Edits to a minibinder against an SprT-like domain-containing protein

Target, an SprT-like domain-containing protein or one domain of it: MIEESLTIDDEIRARARIHAREVIDDHDLALEFDALEWAVSGRARRRAGLCRWDADREVATIVLARRAYERYEWAEFAAGVRHELVHALQFQRTGESGHGERFLELAARLEAPRRCRSFTEPRYVLRCLADDCAWTATRHRASKPVKAPDRYRCGDCGDVLEVEHTDSGRTWNAASGYGGAKAALGKDW

Starting minibinder: RVITYVINFGDEDDVLVRVYLYDDGRVRVEVEDDDDDLDDEDLEFIRELIEEIDGVEVDEIRVIHV

This is the structural model for those sequences.
């Protein structure tokens, strides 16, 4: 006899759908709940979720990160759901979505952050090298200051920067060092 | 056929991605990166997400400027 049991993915979808329905009802949102599709990603390592729009079917899919669900308290995960609902509403109404003033206004009403908190260690740390400065910044993406730190200065004191690749501890302070570190690490990058 | 992703990069702004699905089975992906904030490892991550969610094999992924 084959018994069906709830998976963690089933739990994620069920809790997120319940929350979404409450949010829609509580705020009288012009979002078509029954038209939404829901999915869970196991590969989403650096973010809480995403919104996917299929223009031909006119269907928005809210994709939730399993790893975020496992690591966040429910209140924080639910804020991520509300973030994706704002995108879904924009897609359903206009076929497009972005972070303009309309997004920010609705996100504030729903207590949804513009930028969801990361649940993973950052790939890069930028540090000011001045003795008296504690300025740091983290990045998950290879932004311009990560790629070429010698072209940028500390936002607090104006001194020079160093970048660290967090998994390896390798550092660089110029564009040539970024390229060298990437080449040396290869698959470990 | 066009599928649009708005991908949340945690602590950073979302990234807009367009997936073009052609009748012959080809799949092309365009990633908006006006600020040049992405490298090939970031693009590979985006490819992996699309392939997981849509069940496709991506033939080409590239950055575009809007």
């Amino acid at each position: 006899m084959i018994e069906e049991s709830l998976t963690i993915d089933d739990e994620i979808r069920a809790r997120a759908r319940i929350h979404a329905r409450e949010v829609i009802d509580d705020h009288d949102l012009a979002l078509e709940f029954d038209a939404l599709e829901w999915a869970v990603s196991g590969r989403a390592r650096r973010r809480a979720g995403l919104c996917r729009w299929d223009a031909d079917r006119e269907v928005a899919t809210i994709v939730l990160a399993r790893r975020a669900y496992e690591r966040y308290e429910w209140a924080e995960f639910a804020a991520g759901v509300r973030h994706e609902l704002v995108h879904a509403l924009q897609f359903q109404r206009t076929g497009e979505s972005g972070h303009g003033e309309r997004f920010l206004e609705l996100a504030a009403r729903l207590e949804a952050p513009r930028r969801c908190r990361s649940f993973t260690e950052p790939r890069y740390v930028l540090r000011c090298l001045a003795d008296d400065c504690a300025w740091t910044a983290t990045r998950h993406r290879a932004s311009k200051p990560v790629k070429a730190p010698d072209r940028y200065r500390c936002g607090d004191c104006g001194d020079v920067l160093e970048v660290e690749h967090t998994d390896s501890g390798r550092t660089w302070n110029a564009a040539s060092g970024y390229g060298g570190a990437k080449a040396a690490l290869g698959k470990d990058w | 056929r066009v599928i649009t992703y708005v991908i949340n990069f945690g602590d950073e702004d979302d990234v807009l991605v367009r997936v073009y699905l052609y009748d012959d089975g080809r799949v092309r992906v365009e990633v908006e990166d006006d600020d040049d904030d992405l490298d090939d490892e970031d693009l590979e991550f985006i490819r992996e997400l699309i392939e997981e969610i849509d069940g496709v094999e991506v033939d080409e992924i590239r950055v575009i400027h809007v």

The binder's first strand paired with the target strand around Gly49 to Trp53. The following binder loop reached target histidines and Arg114, Arg115 and Arg141, while a second acidic loop and a helix met more of the target's arginine-rich surface. All structures and binding effects described here were computed, and none was measured in a laboratory.

Step 1 was G10N/D11G. Binder Gly10 only grazed the target, while Asp11 hydrogen-bonded to target Cys116, Ser118 and His140. Predicted affinity after the pair: improved, making this the running best. Asn10 lay against target Arg47, Ala48 and Arg117 to Phe119 and bonded to the Ala48 backbone, while Gly11 kept just the backbone bond to Cys116. Filling the space at position 10 may have helped, though neither edit was tried alone.

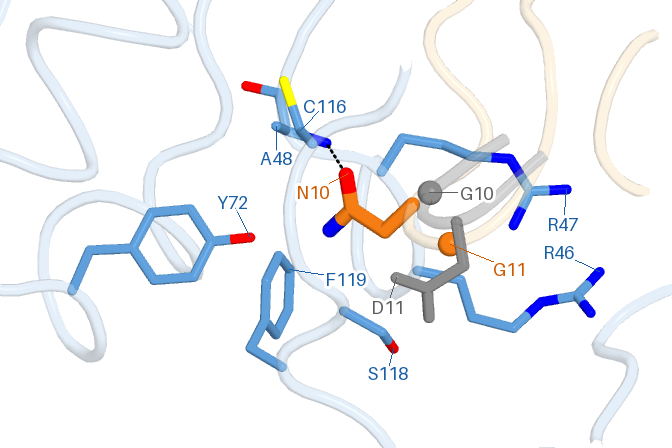
G10N/D11G, with old side chains gray, new ones orange and target residues blue, including Arg47, Ala48, Cys116 and Ser118. These views use one predicted model apiece and draw its polar contacts as dashes; only those that persist from model to model count as bonds in the text.

Step 2 was D37E/E41D. Binder Asp37 made a salt bridge with target Arg141, and Glu41 rested against target Arg123 and Trp189. The computed verdict was essentially unchanged binding, and the running best stood. Glu37 stayed against Arg141 without the bridge, and the shorter Asp41 hardly reached the target. Those contacts may have mattered little, or been offset elsewhere.

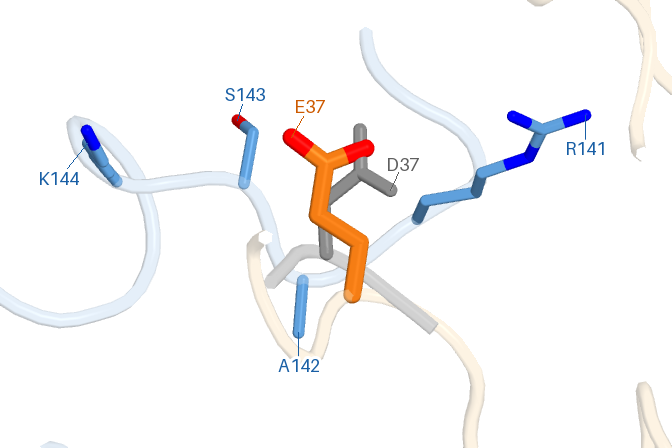
D37E beside target Arg141, Ala142, Ser143 and Lys144.

Step 3 was I3E/D13N. Binder Ile3 lay on target Arg52 and Asp54, and Asp13 formed salt bridges with target Arg114 and Arg115. As modelled, the pair probably left the binder holding less tightly, and it was dropped. Glu3 put a negative charge beside target Asp54, and Asn13 kept only a hydrogen bond to Arg115. Either repulsion or lost charge pairing could explain the result.

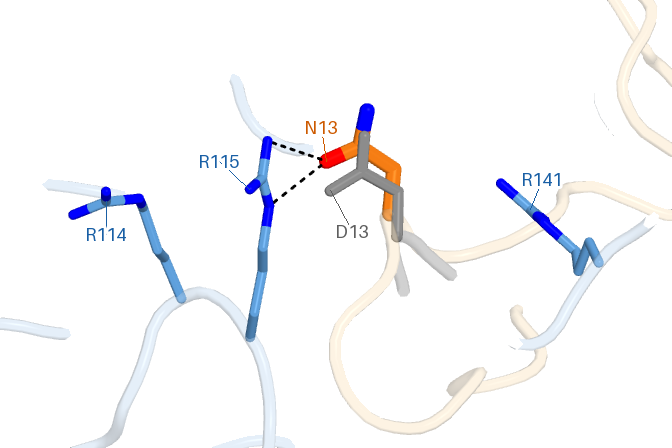
D13N with target Arg114, Arg115 and Arg141.

Step 4 was F45Y. Phe45, on the binder helix, leaned on target Arg43, Ala44, Arg45 and Arg47. Given this edit, the binder was expected to bind much as before, so Phe45 stayed. Tyr45 hydrogen-bonded to the backbone of target Arg45 and Arg46, perhaps gaining only enough to repay taking its hydroxyl out of water.

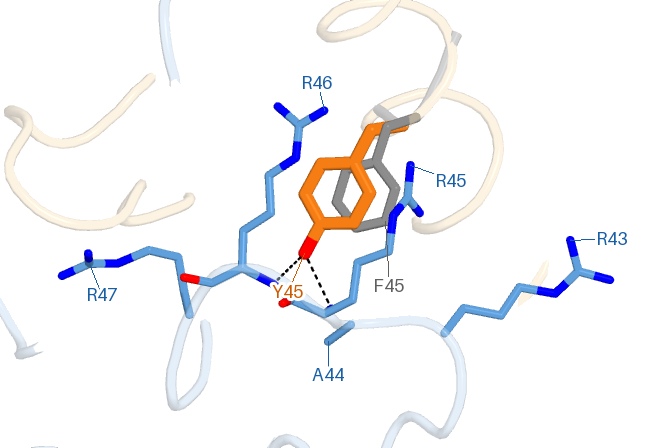
F45Y against target Arg43 to Arg47.

Step 5 changed the binder by D13G/D39Y. Its Asp13 paired with target Arg114 and Arg115, while Asp39 bridged to target Arg123 and bonded to Tyr124. What followed for predicted binding was a large impairment, and the pair was discarded. Gly13 lost almost all contact. Tyr39 hydrogen-bonded to target Tyr124 and Trp189 but made no salt bridge, and binder Asn8 lost its backbone bond to target Gly49. Removing acids that faced arginines was a plausible cause.

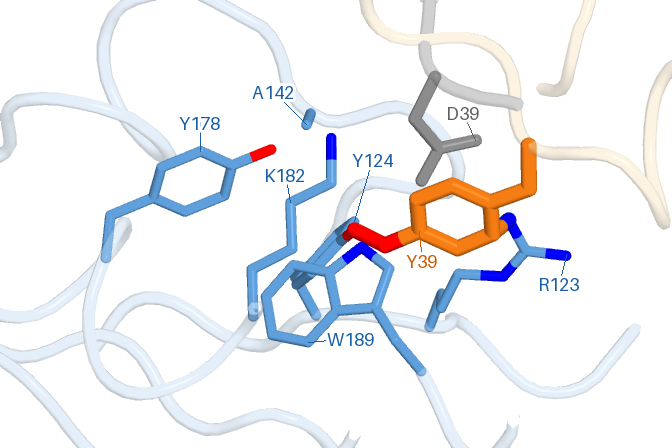
D39Y near target Arg123, Tyr124 and Trp189.

Step 6 was F9W/E41S. Binder Phe9 touched target Arg47 and Arg141, and Glu41 touched target Arg123 and Trp189. Modelled affinity after these edits: improved, and both were carried forward. Trp9 lay against target Arg46 and Arg141, binder Ser41 hydrogen-bonded to Arg46, and binder Asn8 and Asn10 gained backbone bonds to the target. A broad indole suits arginine stacking, but the serine could equally have contributed.

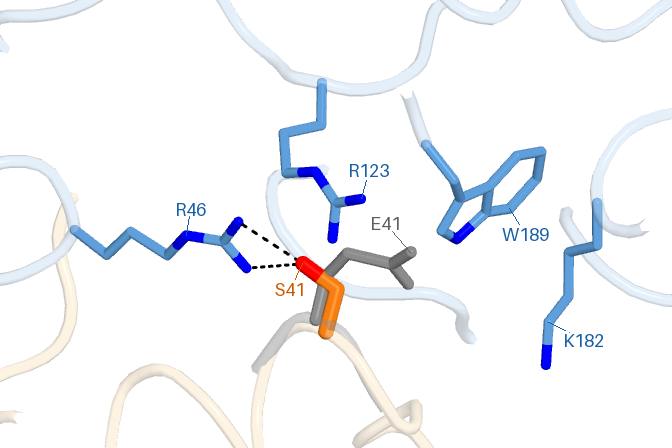
E41S with target Arg46, Arg123, Lys182 and Trp189.

Step 7 was Y5L/D13A. Binder Tyr5 covered target Leu50 and Arg52, and Asp13 still bridged to target Arg114 and Arg115. The predicted verdict was reduced binding, and neither edit was kept. Leu5 reached only Arg52, and Ala13 retained only a backbone bond to target Arg141. Every loss of Asp13 so far had accompanied a setback, though always alongside another edit.

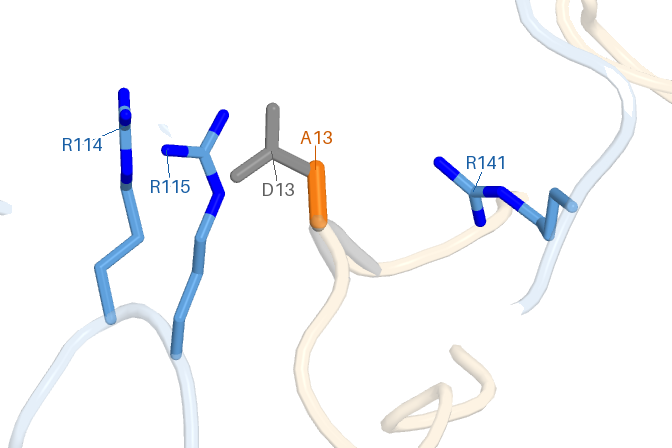
D13A near target Arg114, Arg115 and Arg141.

Step 8 was E12A/F45D. Binder Glu12 bonded to the backbone of target His140 and Arg141, and Phe45 rested on target Arg46. By prediction, the pair probably left the binder holding about as tightly, and the running best remained. Ala12 made little contact, while Asp45 formed a salt bridge with target Arg47. A gain may have cancelled a loss, or both positions may have been tolerant.

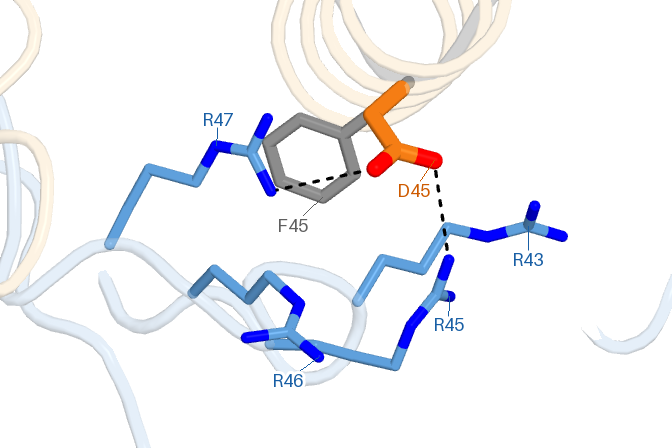
F45D among target Arg43, Arg45, Arg46 and Arg47.

Step 9 was D54E. The binder's Asp54, on its helix, formed a salt bridge with target Arg52. Given the longer acid, the binder was expected to bind about the same, and the edit was not adopted. Glu54 kept the bridge, suggesting that either length could deliver the charge.

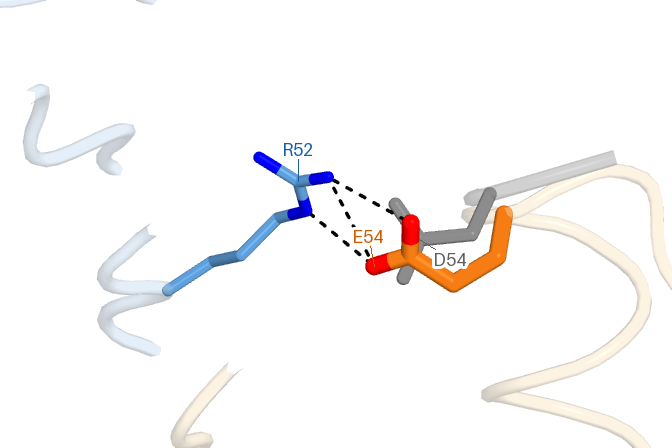
D54E beside target Arg52.

Step 10 changed the binder by N8R. Its Asn8, in the first strand, made backbone bonds with target Ala48 and Gly49 and touched His83. What followed for computed binding was enhancement, and Arg8 entered the running best. It preserved the strand pairing, added contact with target Ala48 and Cys116, and hydrogen-bonded to His83 and the Pro113 backbone. Its reach and hydrogen-bond donors apparently suited this pocket near target Glu84, despite the many arginines elsewhere on the target.

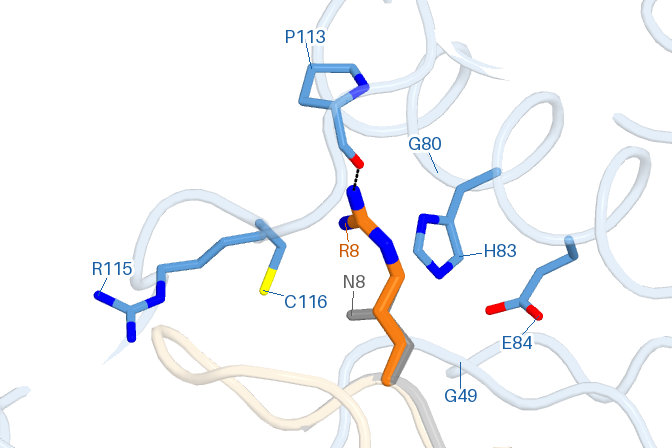
N8R with target Gly49, His83, Glu84, Pro113 and Cys116.

Step 11 was T4I/R8E. Binder Thr4 paired with the backbone of target Trp53 and touched Phe91, while Arg8 bonded to target His83 and Pro113. Predicted affinity after the pair: reduced, so the running best stood. Ile4 added contact with Trp53. Glu8 kept the strand pairing but lost the bonds to His83 and Pro113 and sat near the like charge of target Glu84, making it the likelier cause.

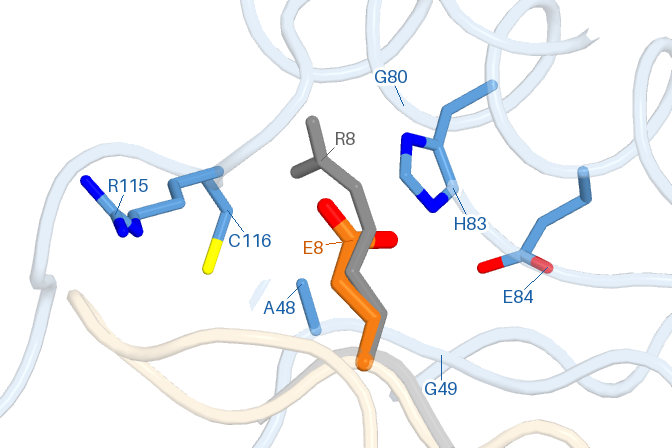
R8E near target His83, Glu84, Arg115 and Cys116.

Step 12 was T4N/R8N, again replacing binder Thr4, beside target Trp53 and Phe91, and binder Arg8, beside target His83 and Pro113. The modelled verdict was reduced binding, and the pair was set aside. Asn4 kept threonine's contacts, and Asn8 bonded to target Glu84 in place of His83 and Pro113. Undoing step 10 could account for the decline, although a cost at position 4 was not excluded.

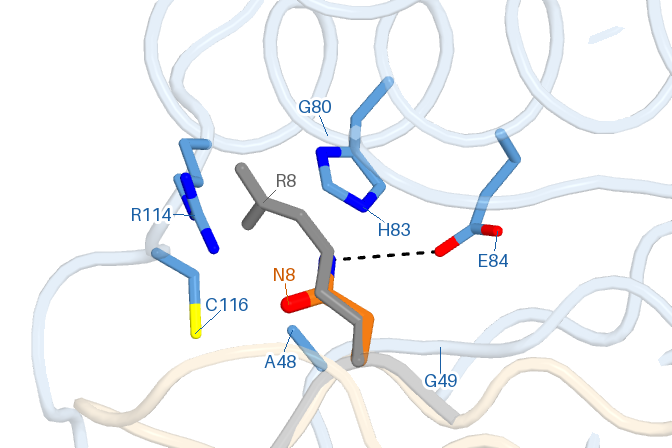
R8N with target Gly49, His83, Glu84 and Cys116.

Step 13 was D54A, at the binder acid paired with target Arg52. As computed, it probably left the binder holding less tightly, so the aspartate was retained. Ala54 had no lasting contact with the target. Together with the tolerated glutamate, this suggested that the salt bridge was what the position contributed.

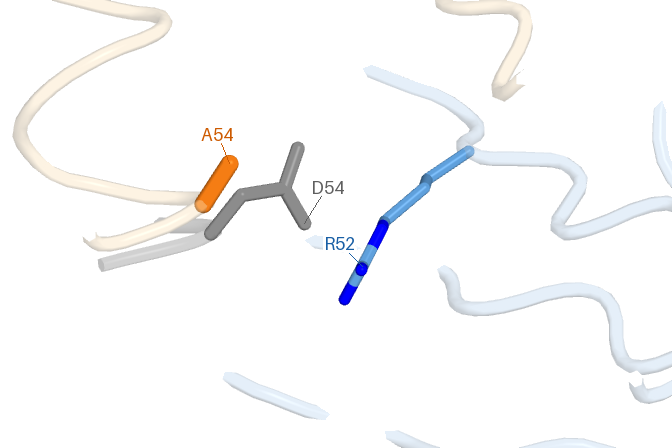
D54A next to target Arg52.

Step 14 was W9Y/E12T. Binder Trp9 lay against target Arg46 and Arg141, while Glu12 bridged to target Arg115 and bonded to the His140 and Arg141 backbone. Given these edits, the binder was expected to bind worse, and neither was kept. Tyr9 met the same arginines with a smaller ring. Thr12 bonded to Arg141 but gave up the bridge and the bonds to the target backbone. Since step 8 had tolerated losing Glu12, suspicion fell tentatively on the ring.

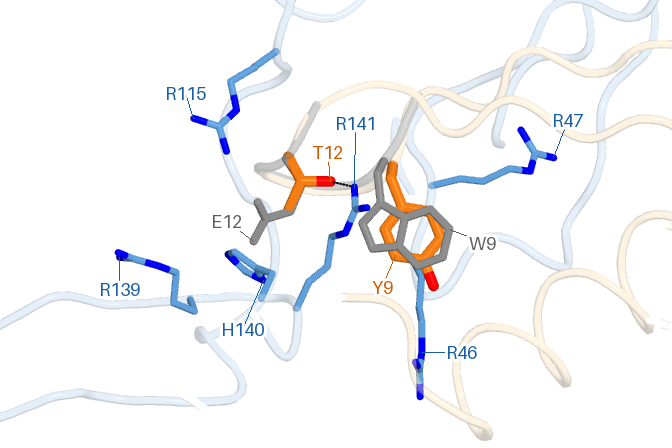
W9Y/E12T with target Arg46, Arg115, His140 and Arg141.

Step 15 changed the binder by Y5A/R8K. Its Tyr5 rested on target Leu50 and Arg52, and Arg8 bonded to target His83 and Pro113. What followed for predicted binding was severe impairment, and the pair was dropped. Ala5 scarcely met the target strand. Lys8 kept the positive charge and packing but traded those hydrogen bonds for one to the target Arg114 backbone. Lost aromatic cover and lost guanidinium bonding may both have counted.

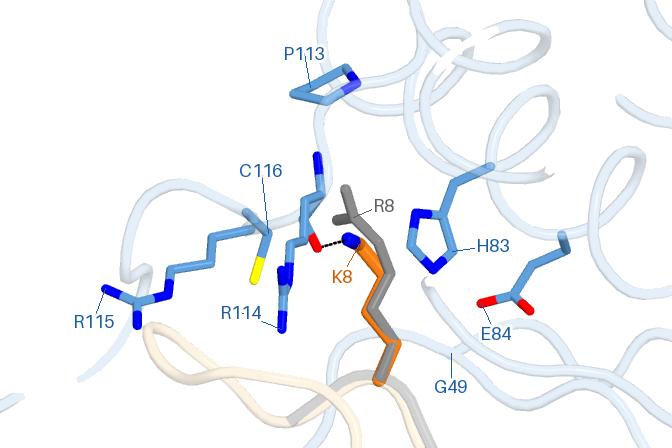
R8K among target His83, Glu84, Pro113 and Arg114.

Step 16 was W9Y/F45W. Binder Trp9 touched target Arg46 and Arg141, and Phe45 touched target Ala44, Arg46 and Arg47. Computed affinity after the pair: reduced, leaving the running best in place. Both new rings kept the same partners, so the contacts did not explain the result. W9Y had now appeared in two setbacks, though never alone.

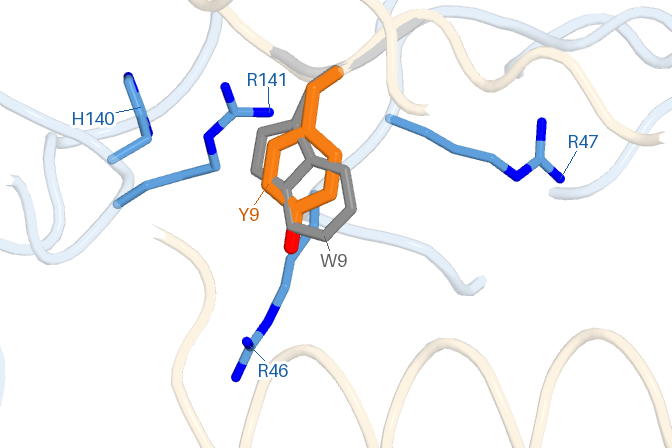
W9Y beside target Arg46, Arg47, His140 and Arg141.

Step 17 was D13K. Binder Asp13 made a salt bridge with target Arg115 and a backbone bond to Arg141. The predicted verdict was reduced binding, and Asp13 stayed. Lys13 kept only the backbone bond. This single edit supported the inference that the neighbouring target arginines favored an acid, in keeping with the earlier asparagine, glycine and alanine variants.

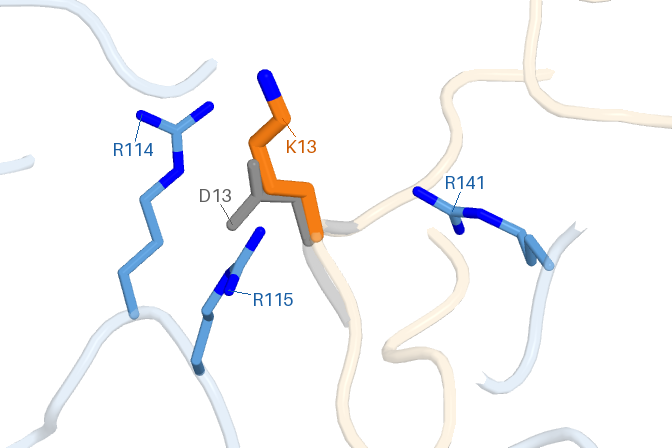
D13K with target Arg114, Arg115 and Arg141.

Step 18 was N10H. Binder Asn10 hydrogen-bonded to target Thr120 and the backbone of Arg45, Arg46 and Phe119. As modelled, the edit probably left the binder holding about as tightly, and it was not carried forward. His10 touched a wider patch, including target Ser118 and His140, and bonded to the backbone of target Ala44, Arg46 and Arg47. The new contacts seemingly just made up for those given up.

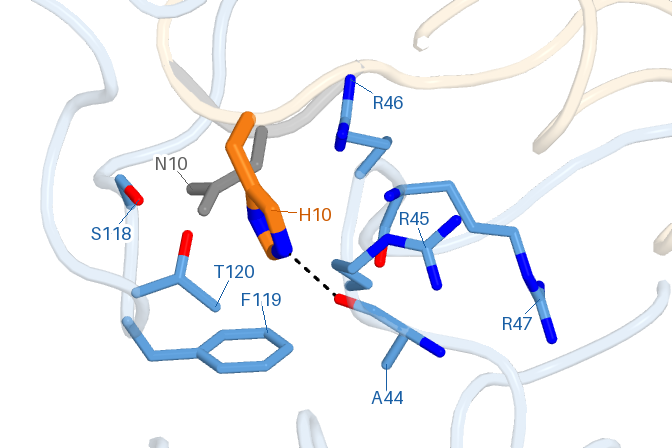
N10H with target Ala44 to Arg47 and Ser118 to Thr120.

The best design overall came from step 10, carried N8R/F9W/G10N/D11G/E41S, and was predicted to bind far better than the start, with a confidently modelled interface.

Final minibinder: RVITYVIRWNGEDDVLVRVYLYDDGRVRVEVEDDDDDLDDSDLEFIRELIEEIDGVEVDEIRVIHV

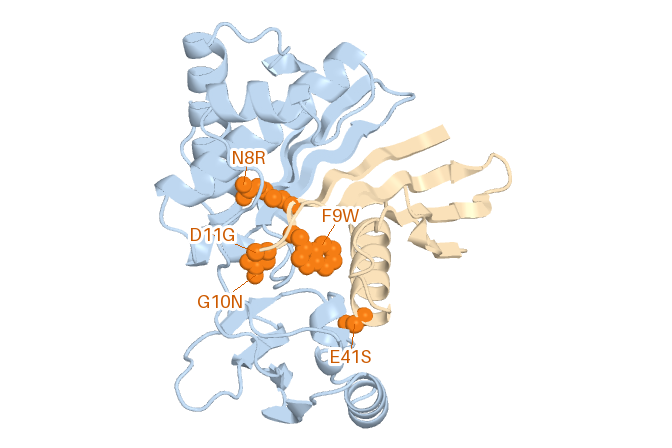
The whole final complex, with the target pale blue, the binder pale orange and side chains that differ from the start as orange spheres.

The predictions favored a binder strand paired along target Ala48 to Ala55, with arginine at binder position 8 reaching target His83 and Pro113. They also favored acids at binder positions 13 and 54, facing target Arg115 and Arg52, with either aspartate or glutamate serving at 54. Single edits supported each of these side-chain preferences. Paired edits pointed less firmly to tyrosine at 5, tryptophan against target arginines at 9, glycine at 11, serine at 41, and a polar side chain filling position 10, where asparagine and histidine did similarly. Binder Val6 and Asp14 kept their contacts around target His87 but were never varied.

Binder position 45 accepted tyrosine, and 37 appeared to accept glutamate, without predicted gain. The predictions argued against removing the acids at 13 or 54, replacing Arg8, shrinking the rings at 5 or 9, and placing binder acids beside target Asp54 or Glu84, although the last two cautions rested only on paired edits.